Engineer: What surface does this nanobody cover on its target, a DUF2513 domain-containing protein from Bacillota?

The target sequence is: MKLNINCVRDTLIALENMSSLEDGLTPKYLSIEDFENNQNTSKYSKKEIVYTLKKLKEGGLIIANFQYADNELYMATITELTYEGHQYLETISNSKIFDMAMNKLDELGSGVTLDILKALCTKLLKEKLGL

The starting nanobody is: EVQLVESGGGLVQAGGSLRLSCAASGFTLSNYVVTWYRQAPGKEREWVAAILRYGPTFYADSVKGRFTISRDNSKNTVYLQMNSLKPEDTAVYYCNVYNLRSDDDDDQYWGQGTQVTVSS

Structure prediction before any mutation:
């Protein structure tokens, strides 16, 4: 599967909005179903949501745990963005900047990584601020 | 009521230091990208430094290594520490705040500016 950068951004936004602390300061535990039902991420398949969440965890952007039984995903728990996850989302969060980045990446036809997307959005952000 | 107030400007000799402050009232600075600009007489306004909500910082090449931008959300204030000042740093310094999450490019605020004068 290839990384879907629209799903990356929508998943990070969904997690930011859904994450919270419950009474006693215990994190709210989110499931794959919570993302399937979230208005930002419900348009993606379960497979695409799971793949995106796994890559975001591998990238250090979210706190999540994936449990397997018999080589199948048994349970996933997602709690929050990491500090780096907040920084990353901020870089790609502006919808106009993100759309410009998407158009440039589509023109190039290149594979997209989290680092390439961040670098391009950072460049476009600097231009918007008047650099 | 929304206000940004710059302070800490003044006259300093070359090689000296100043700390500028940008304090907000009527809104929470932690929701905004904060940018320092400067404008010398007869010149266009230029970008100096920016700090994002979660800490990434950016600097113009002309100030890199000499200036440090920082944020203190408990005081609702952003600082610009200016070291090794040069006469070329003489300008009015402006603070700007901008909301990256807003689709409205007018969701930003400017301060009135503070004068920095560096004598040789």

Analyst: A mostly helical patch and the target's C-terminal tail. All structures and binding outcomes here are computer predictions, not measurements. Numbering is sequential along each chain, with no antibody scheme.

Engineer: In the binder, CDR2's Tyr54 lies against target His86, Gln87 and Glu90, and CDR3's Arg101 forms a salt bridge with target Glu16. Would ordering Y54I/R101S give me a better binder?

Analyst: No, a worse one is predicted. No reliable pose emerges, so the new contacts are unknown. Losing the ring, the salt bridge or both could be responsible.

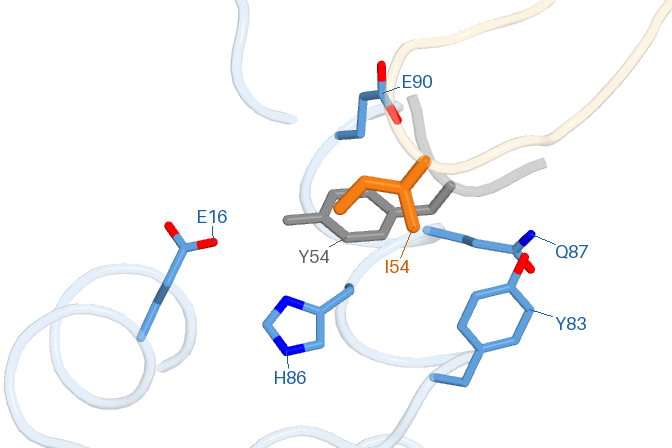
Y54I, with the old side chain gray, the new one orange, and target Glu16, Tyr83, His86, Gln87 and Glu90 blue. These views use one predicted model apiece and draw its polar contacts as dashes; the description keeps to bonds found in a majority of the models.

Engineer: Would Y54F, which only removes the hydroxyl from that ring, likely compromise the hold?

Analyst: Unlikely; the predicted hold stays about the same. Phenylalanine keeps the backbone hydrogen bonds to target Tyr83, Gln87 and Glu90 and adds packing against Tyr83. The hydroxyl seems dispensable, and the starting design remains the baseline.

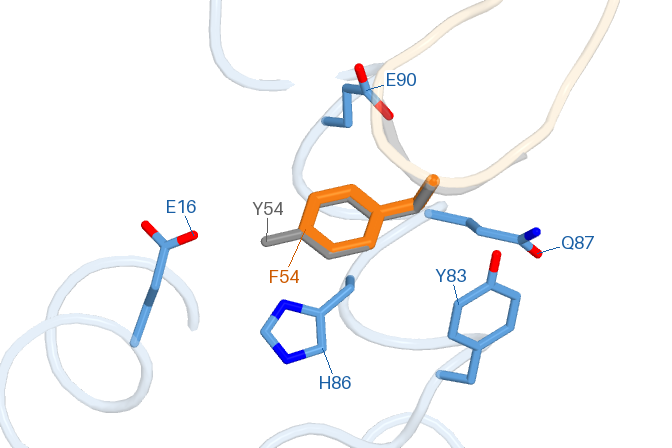
Y54F beside target Tyr83, His86, Gln87 and Glu90.

Engineer: Binder Tyr98, in CDR3, rests on target Lys128. Is binding lost with Y98W?

Analyst: No, it's predicted to be preserved. Tryptophan also reaches target Leu125 and Leu129, but binder Leu100 trades Leu125 for other contacts. The changes may cancel, and the swap isn't kept.

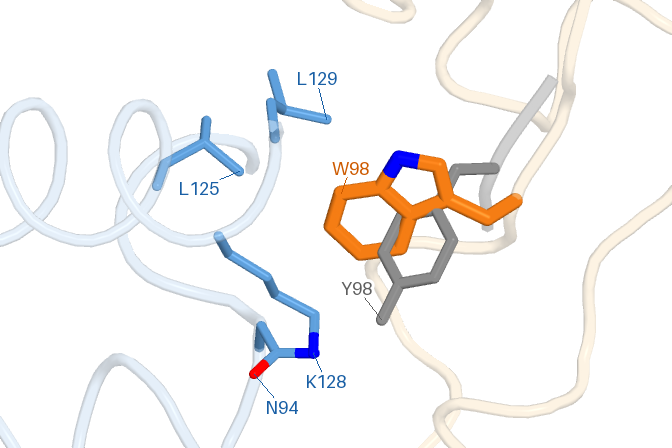
Y98W with target Asn94, Leu125, Lys128 and Leu129.

Engineer: CDR2's Arg53 leans on target Glu90 and hydrogen-bonds to it through the backbone. What is the net effect of R53D?

Analyst: A large net loss in predicted binding, with no dependable pose. Replacing a long, positive side chain with a short, negative one probably suits the neighbouring glutamate poorly.

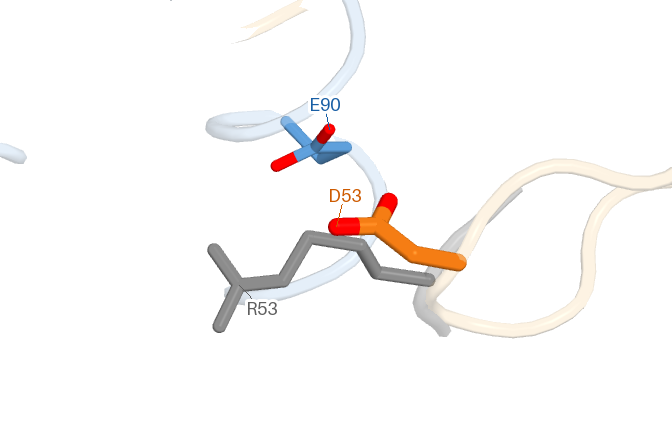
R53D next to target Glu90.

Engineer: In CDR2, Tyr54 sits on the target helix bearing Gln87, while Phe58 touches target Thr122 and Lys126. True or false: Y54W/F58W strengthens binding.

Analyst: True, predicted binding improves, and this design becomes the baseline. Trp54 adds packing against target Tyr83, and Trp58 extends to target Leu125 and Leu129, though binder Leu52 leaves Leu125. Covering those leucines with a broader ring plausibly helps, but neither swap can take sole credit.

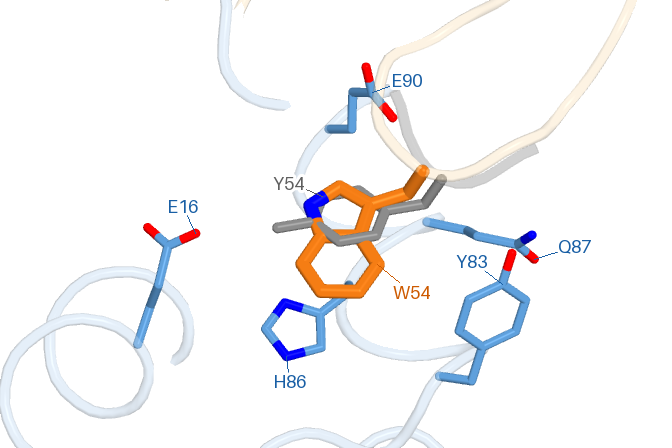
Y54W among target Tyr83, His86, Gln87 and Glu90.

Engineer: Leu52, in CDR2, still contacts target Glu90. Would L52V likely loosen the hold?

Analyst: Yes, the modelled hold weakens. Valine still meets Glu90, but binder Arg53 and Trp54 lose their backbone hydrogen bonds to it, even as Arg101 gains a salt bridge there. Leucine's length and shape may keep the loop seated.

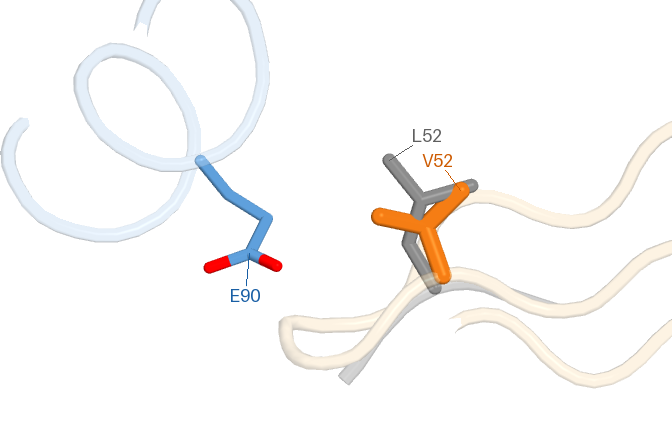
L52V beside target Glu90.

Engineer: CDR2's Gly55 grazes target Tyr83, and CDR3's Leu100 nestles against target Glu90 and Leu125. Would G55A/L100V give me a better binder?

Analyst: No, it's expected to be worse. Ala55 gains a backbone hydrogen bond to Glu90, and Val100 bonds to target Asn94 through its backbone. However, the leucine's packing disappears, and binder Pro56 leaves target Gln87. Lost packing may outweigh the added bonds, with either swap responsible.

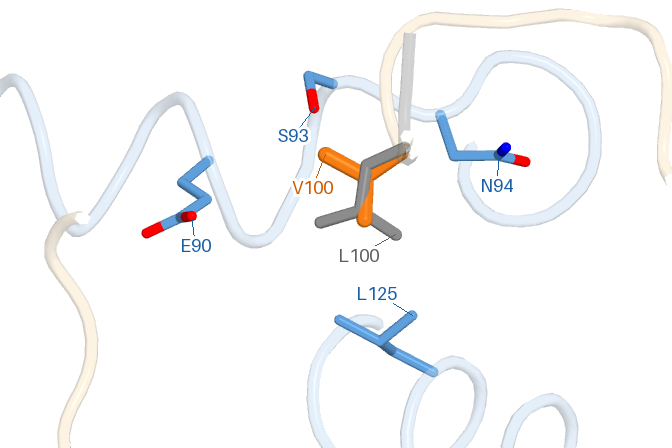
L100V with target Glu90, Ser93, Asn94 and Leu125.

Engineer: Binder Trp54 covers the target around His86, and Trp58 spans target Thr122, Leu125, Lys126 and Leu129. Is binding lost with W54Y/W58Y?

Analyst: Yes, computed binding declines. Tyr54 keeps the contacts and adds a hydrogen bond to His86, but Tyr58 misses both leucines, although binder Leu52 regains Leu125. That suggests ring size matters at 58, without isolating it.

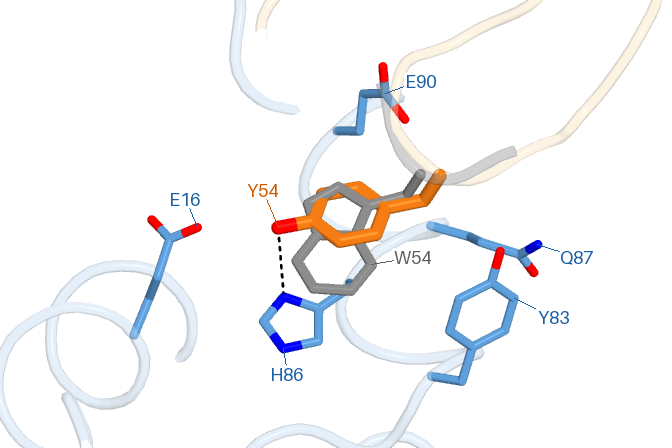
W54Y against target Tyr83, His86, Gln87 and Glu90.

Engineer: CDR3's Asp103 hydrogen-bonds to target Ser95 and, through its backbone, to Lys96. What is the net effect of D103N on the baseline?

Analyst: Essentially none is predicted. Asparagine keeps the Ser95 bond and drops the one to Lys96, so the negative charge appears unnecessary. The baseline stands.

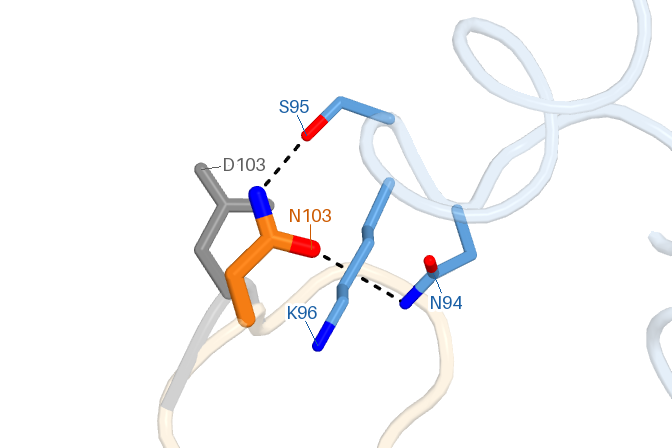
D103N near target Asn94, Ser95 and Lys96.

Engineer: Asp105, in the same loop, makes a salt bridge with target Lys128. True or false: D105Q strengthens binding.

Analyst: False; predicted binding is essentially unchanged, so Asp105 stays. Glutamine finds no lasting partner on the target. Perhaps the bridge gains little over leaving both charges in water.

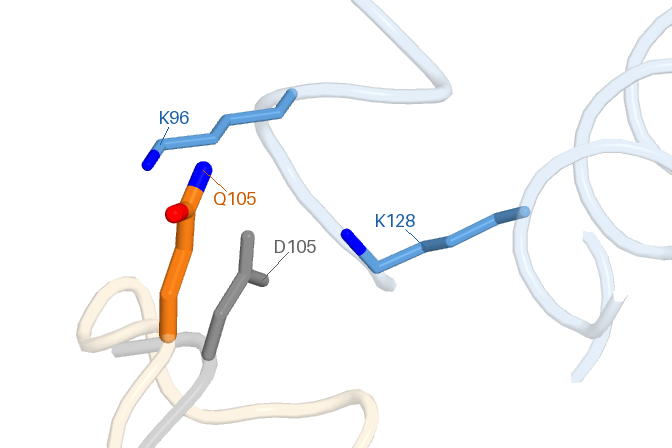
D105Q with target Lys96 and Lys128.

Engineer: CDR1's Thr35 just brushes target Leu129, part of the patch under binder Trp58. Would ordering T35Y/W58E get me a better binder?

Analyst: No, a far worse one by prediction, with no trustworthy pose. Glutamate would put a charge against leucines, and tyrosine might crowd the interface, but their effects can't be separated.

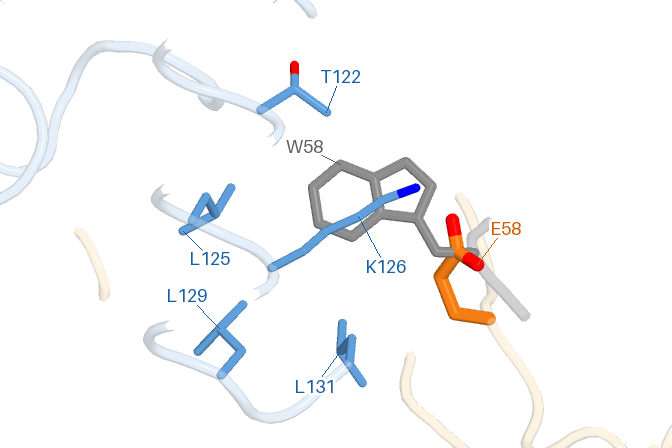
W58E with target Thr122, Leu125, Lys126, Leu129 and Leu131.

Engineer: Would D103S compromise the hold, given binder Asp103's bonds to target Ser95 and Lys96?

Analyst: Unlikely; the modelled hold is about the same. Serine loses both bonds and only skims Lys96, suggesting they contribute little. The swap isn't carried forward.

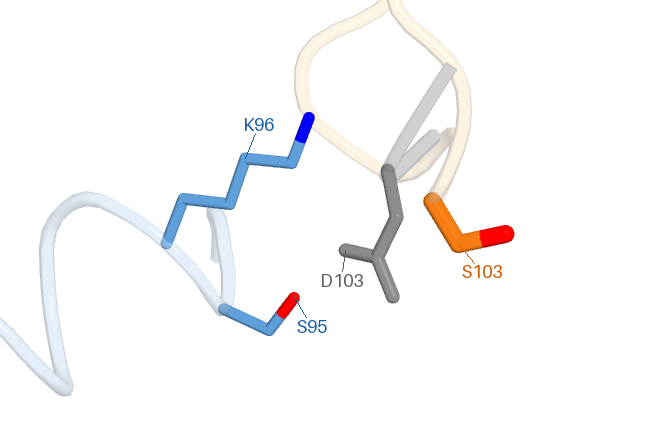
D103S beside target Ser95 and Lys96.

Engineer: L100S/D103Y replaces that aspartate along with the binder leucine resting on target Glu90 and Leu125. Is binding lost?

Analyst: Yes, predicted binding falls. Ser100 keeps only the backbone bond to target Asn94, and Tyr103 hardly reaches Lys96. Since position 103 tolerates other swaps, losing the leucine's packing is the likelier cause, though tyrosine could contribute.

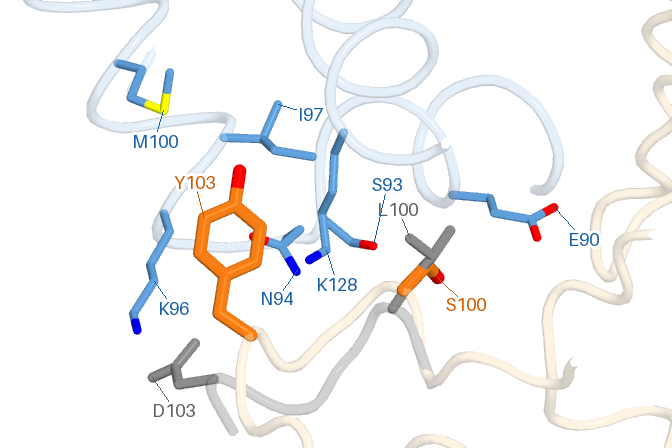
L100S/D103Y with target residues including Glu90, Asn94 and Lys96.

Engineer: What is the net effect of L52S/D103Y, which changes the same aspartate and the CDR2 leucine touching target Glu90?

Analyst: A large predicted loss. Without a credible pose, contacts can't explain it. A need for leucine's bulk at 52 would fit the valine result too, but D103Y is never seen alone.

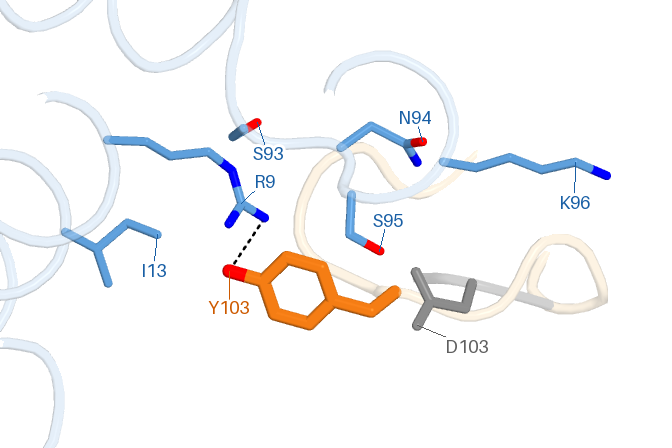
D103Y with target residues including Ser93, Asn94, Ser95 and Lys96.

Engineer: Binder Arg53 contacts target Glu90, while binder Arg101 pairs with target Glu16 and hydrogen-bonds to Ser93. True or false: R53N/R101L strengthens binding.

Analyst: False; predicted binding gets far weaker, and the pose is uncertain. Both swaps remove positive charge near target glutamates, a plausible cause, though each one's share is unknown.

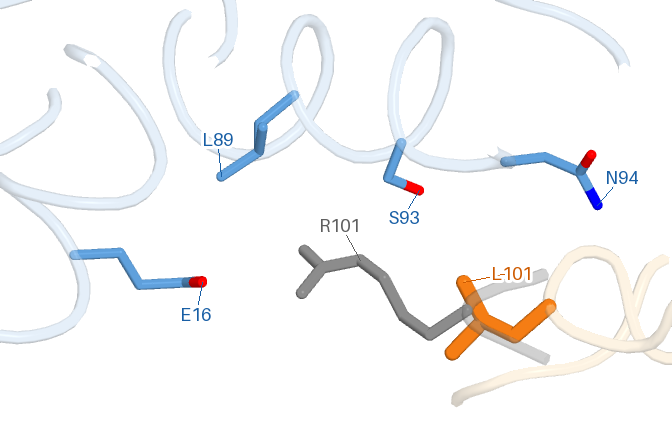
R101L with target Glu16, Leu89, Ser93 and Asn94.

Engineer: CDR2's Pro56 lies against target Gln87. Would ordering P56I give me a better binder than the baseline?

Analyst: Yes, a better one is predicted, and the swap is kept. Isoleucine also rests on Gln87, while binder Trp54 stops packing against target Glu90. The contacts don't explain the gain; releasing proline's backbone constraint is one possibility.

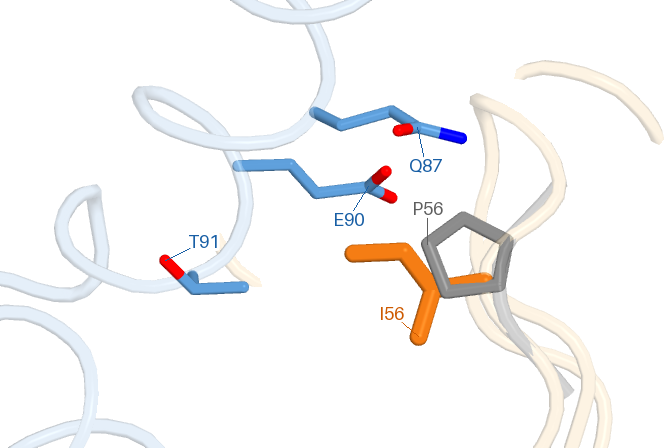
P56I beside target Gln87, Glu90 and Thr91.

Engineer: Which design is best overall?

Analyst: The one carrying Y54W/P56I/F58W. It is predicted to bind far better than the start, with moderate confidence in the modelled interface.

Its sequence is: EVQLVESGGGLVQAGGSLRLSCAASGFTLSNYVVTWYRQAPGKEREWVAAILRWGITWYADSVKGRFTISRDNSKNTVYLQMNSLKPEDTAVYYCNVYNLRSDDDDDQYWGQGTQVTVSS

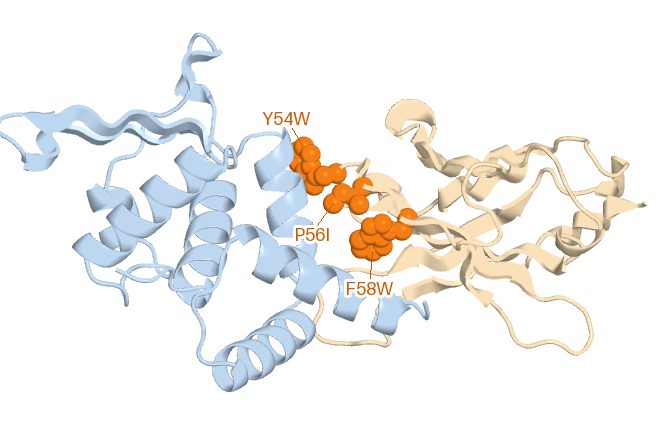
The whole complex, with the target pale blue, the binder pale orange and the Y54W/P56I/F58W side chains as orange spheres.

Engineer: So what does this target want from a binder?

Analyst: The predictions favor a CDR2 whose backbone hydrogen-bonds to target Tyr83, Gln87 and Glu90, with leucine at binder position 52, arginine at 53 and isoleucine over proline at 56. They favor tryptophans at 54 and 58 as a pair, the latter covering target Leu125 and Leu129. Framework Tyr37 and Trp47 meet the target's C-terminal end, though their importance is untested.

In CDR3, paired swaps suggest keeping Leu100 for its packing on target Glu90 and Leu125, and Arg101 for its charge opposite target Glu16. Binder positions 98, 103 and 105 tolerate the single swaps tried, without predicted gain. The predictions argue against shrinking either binder leucine, removing the arginines that face target glutamates, or placing an acid at 53, and probably at 58 as well.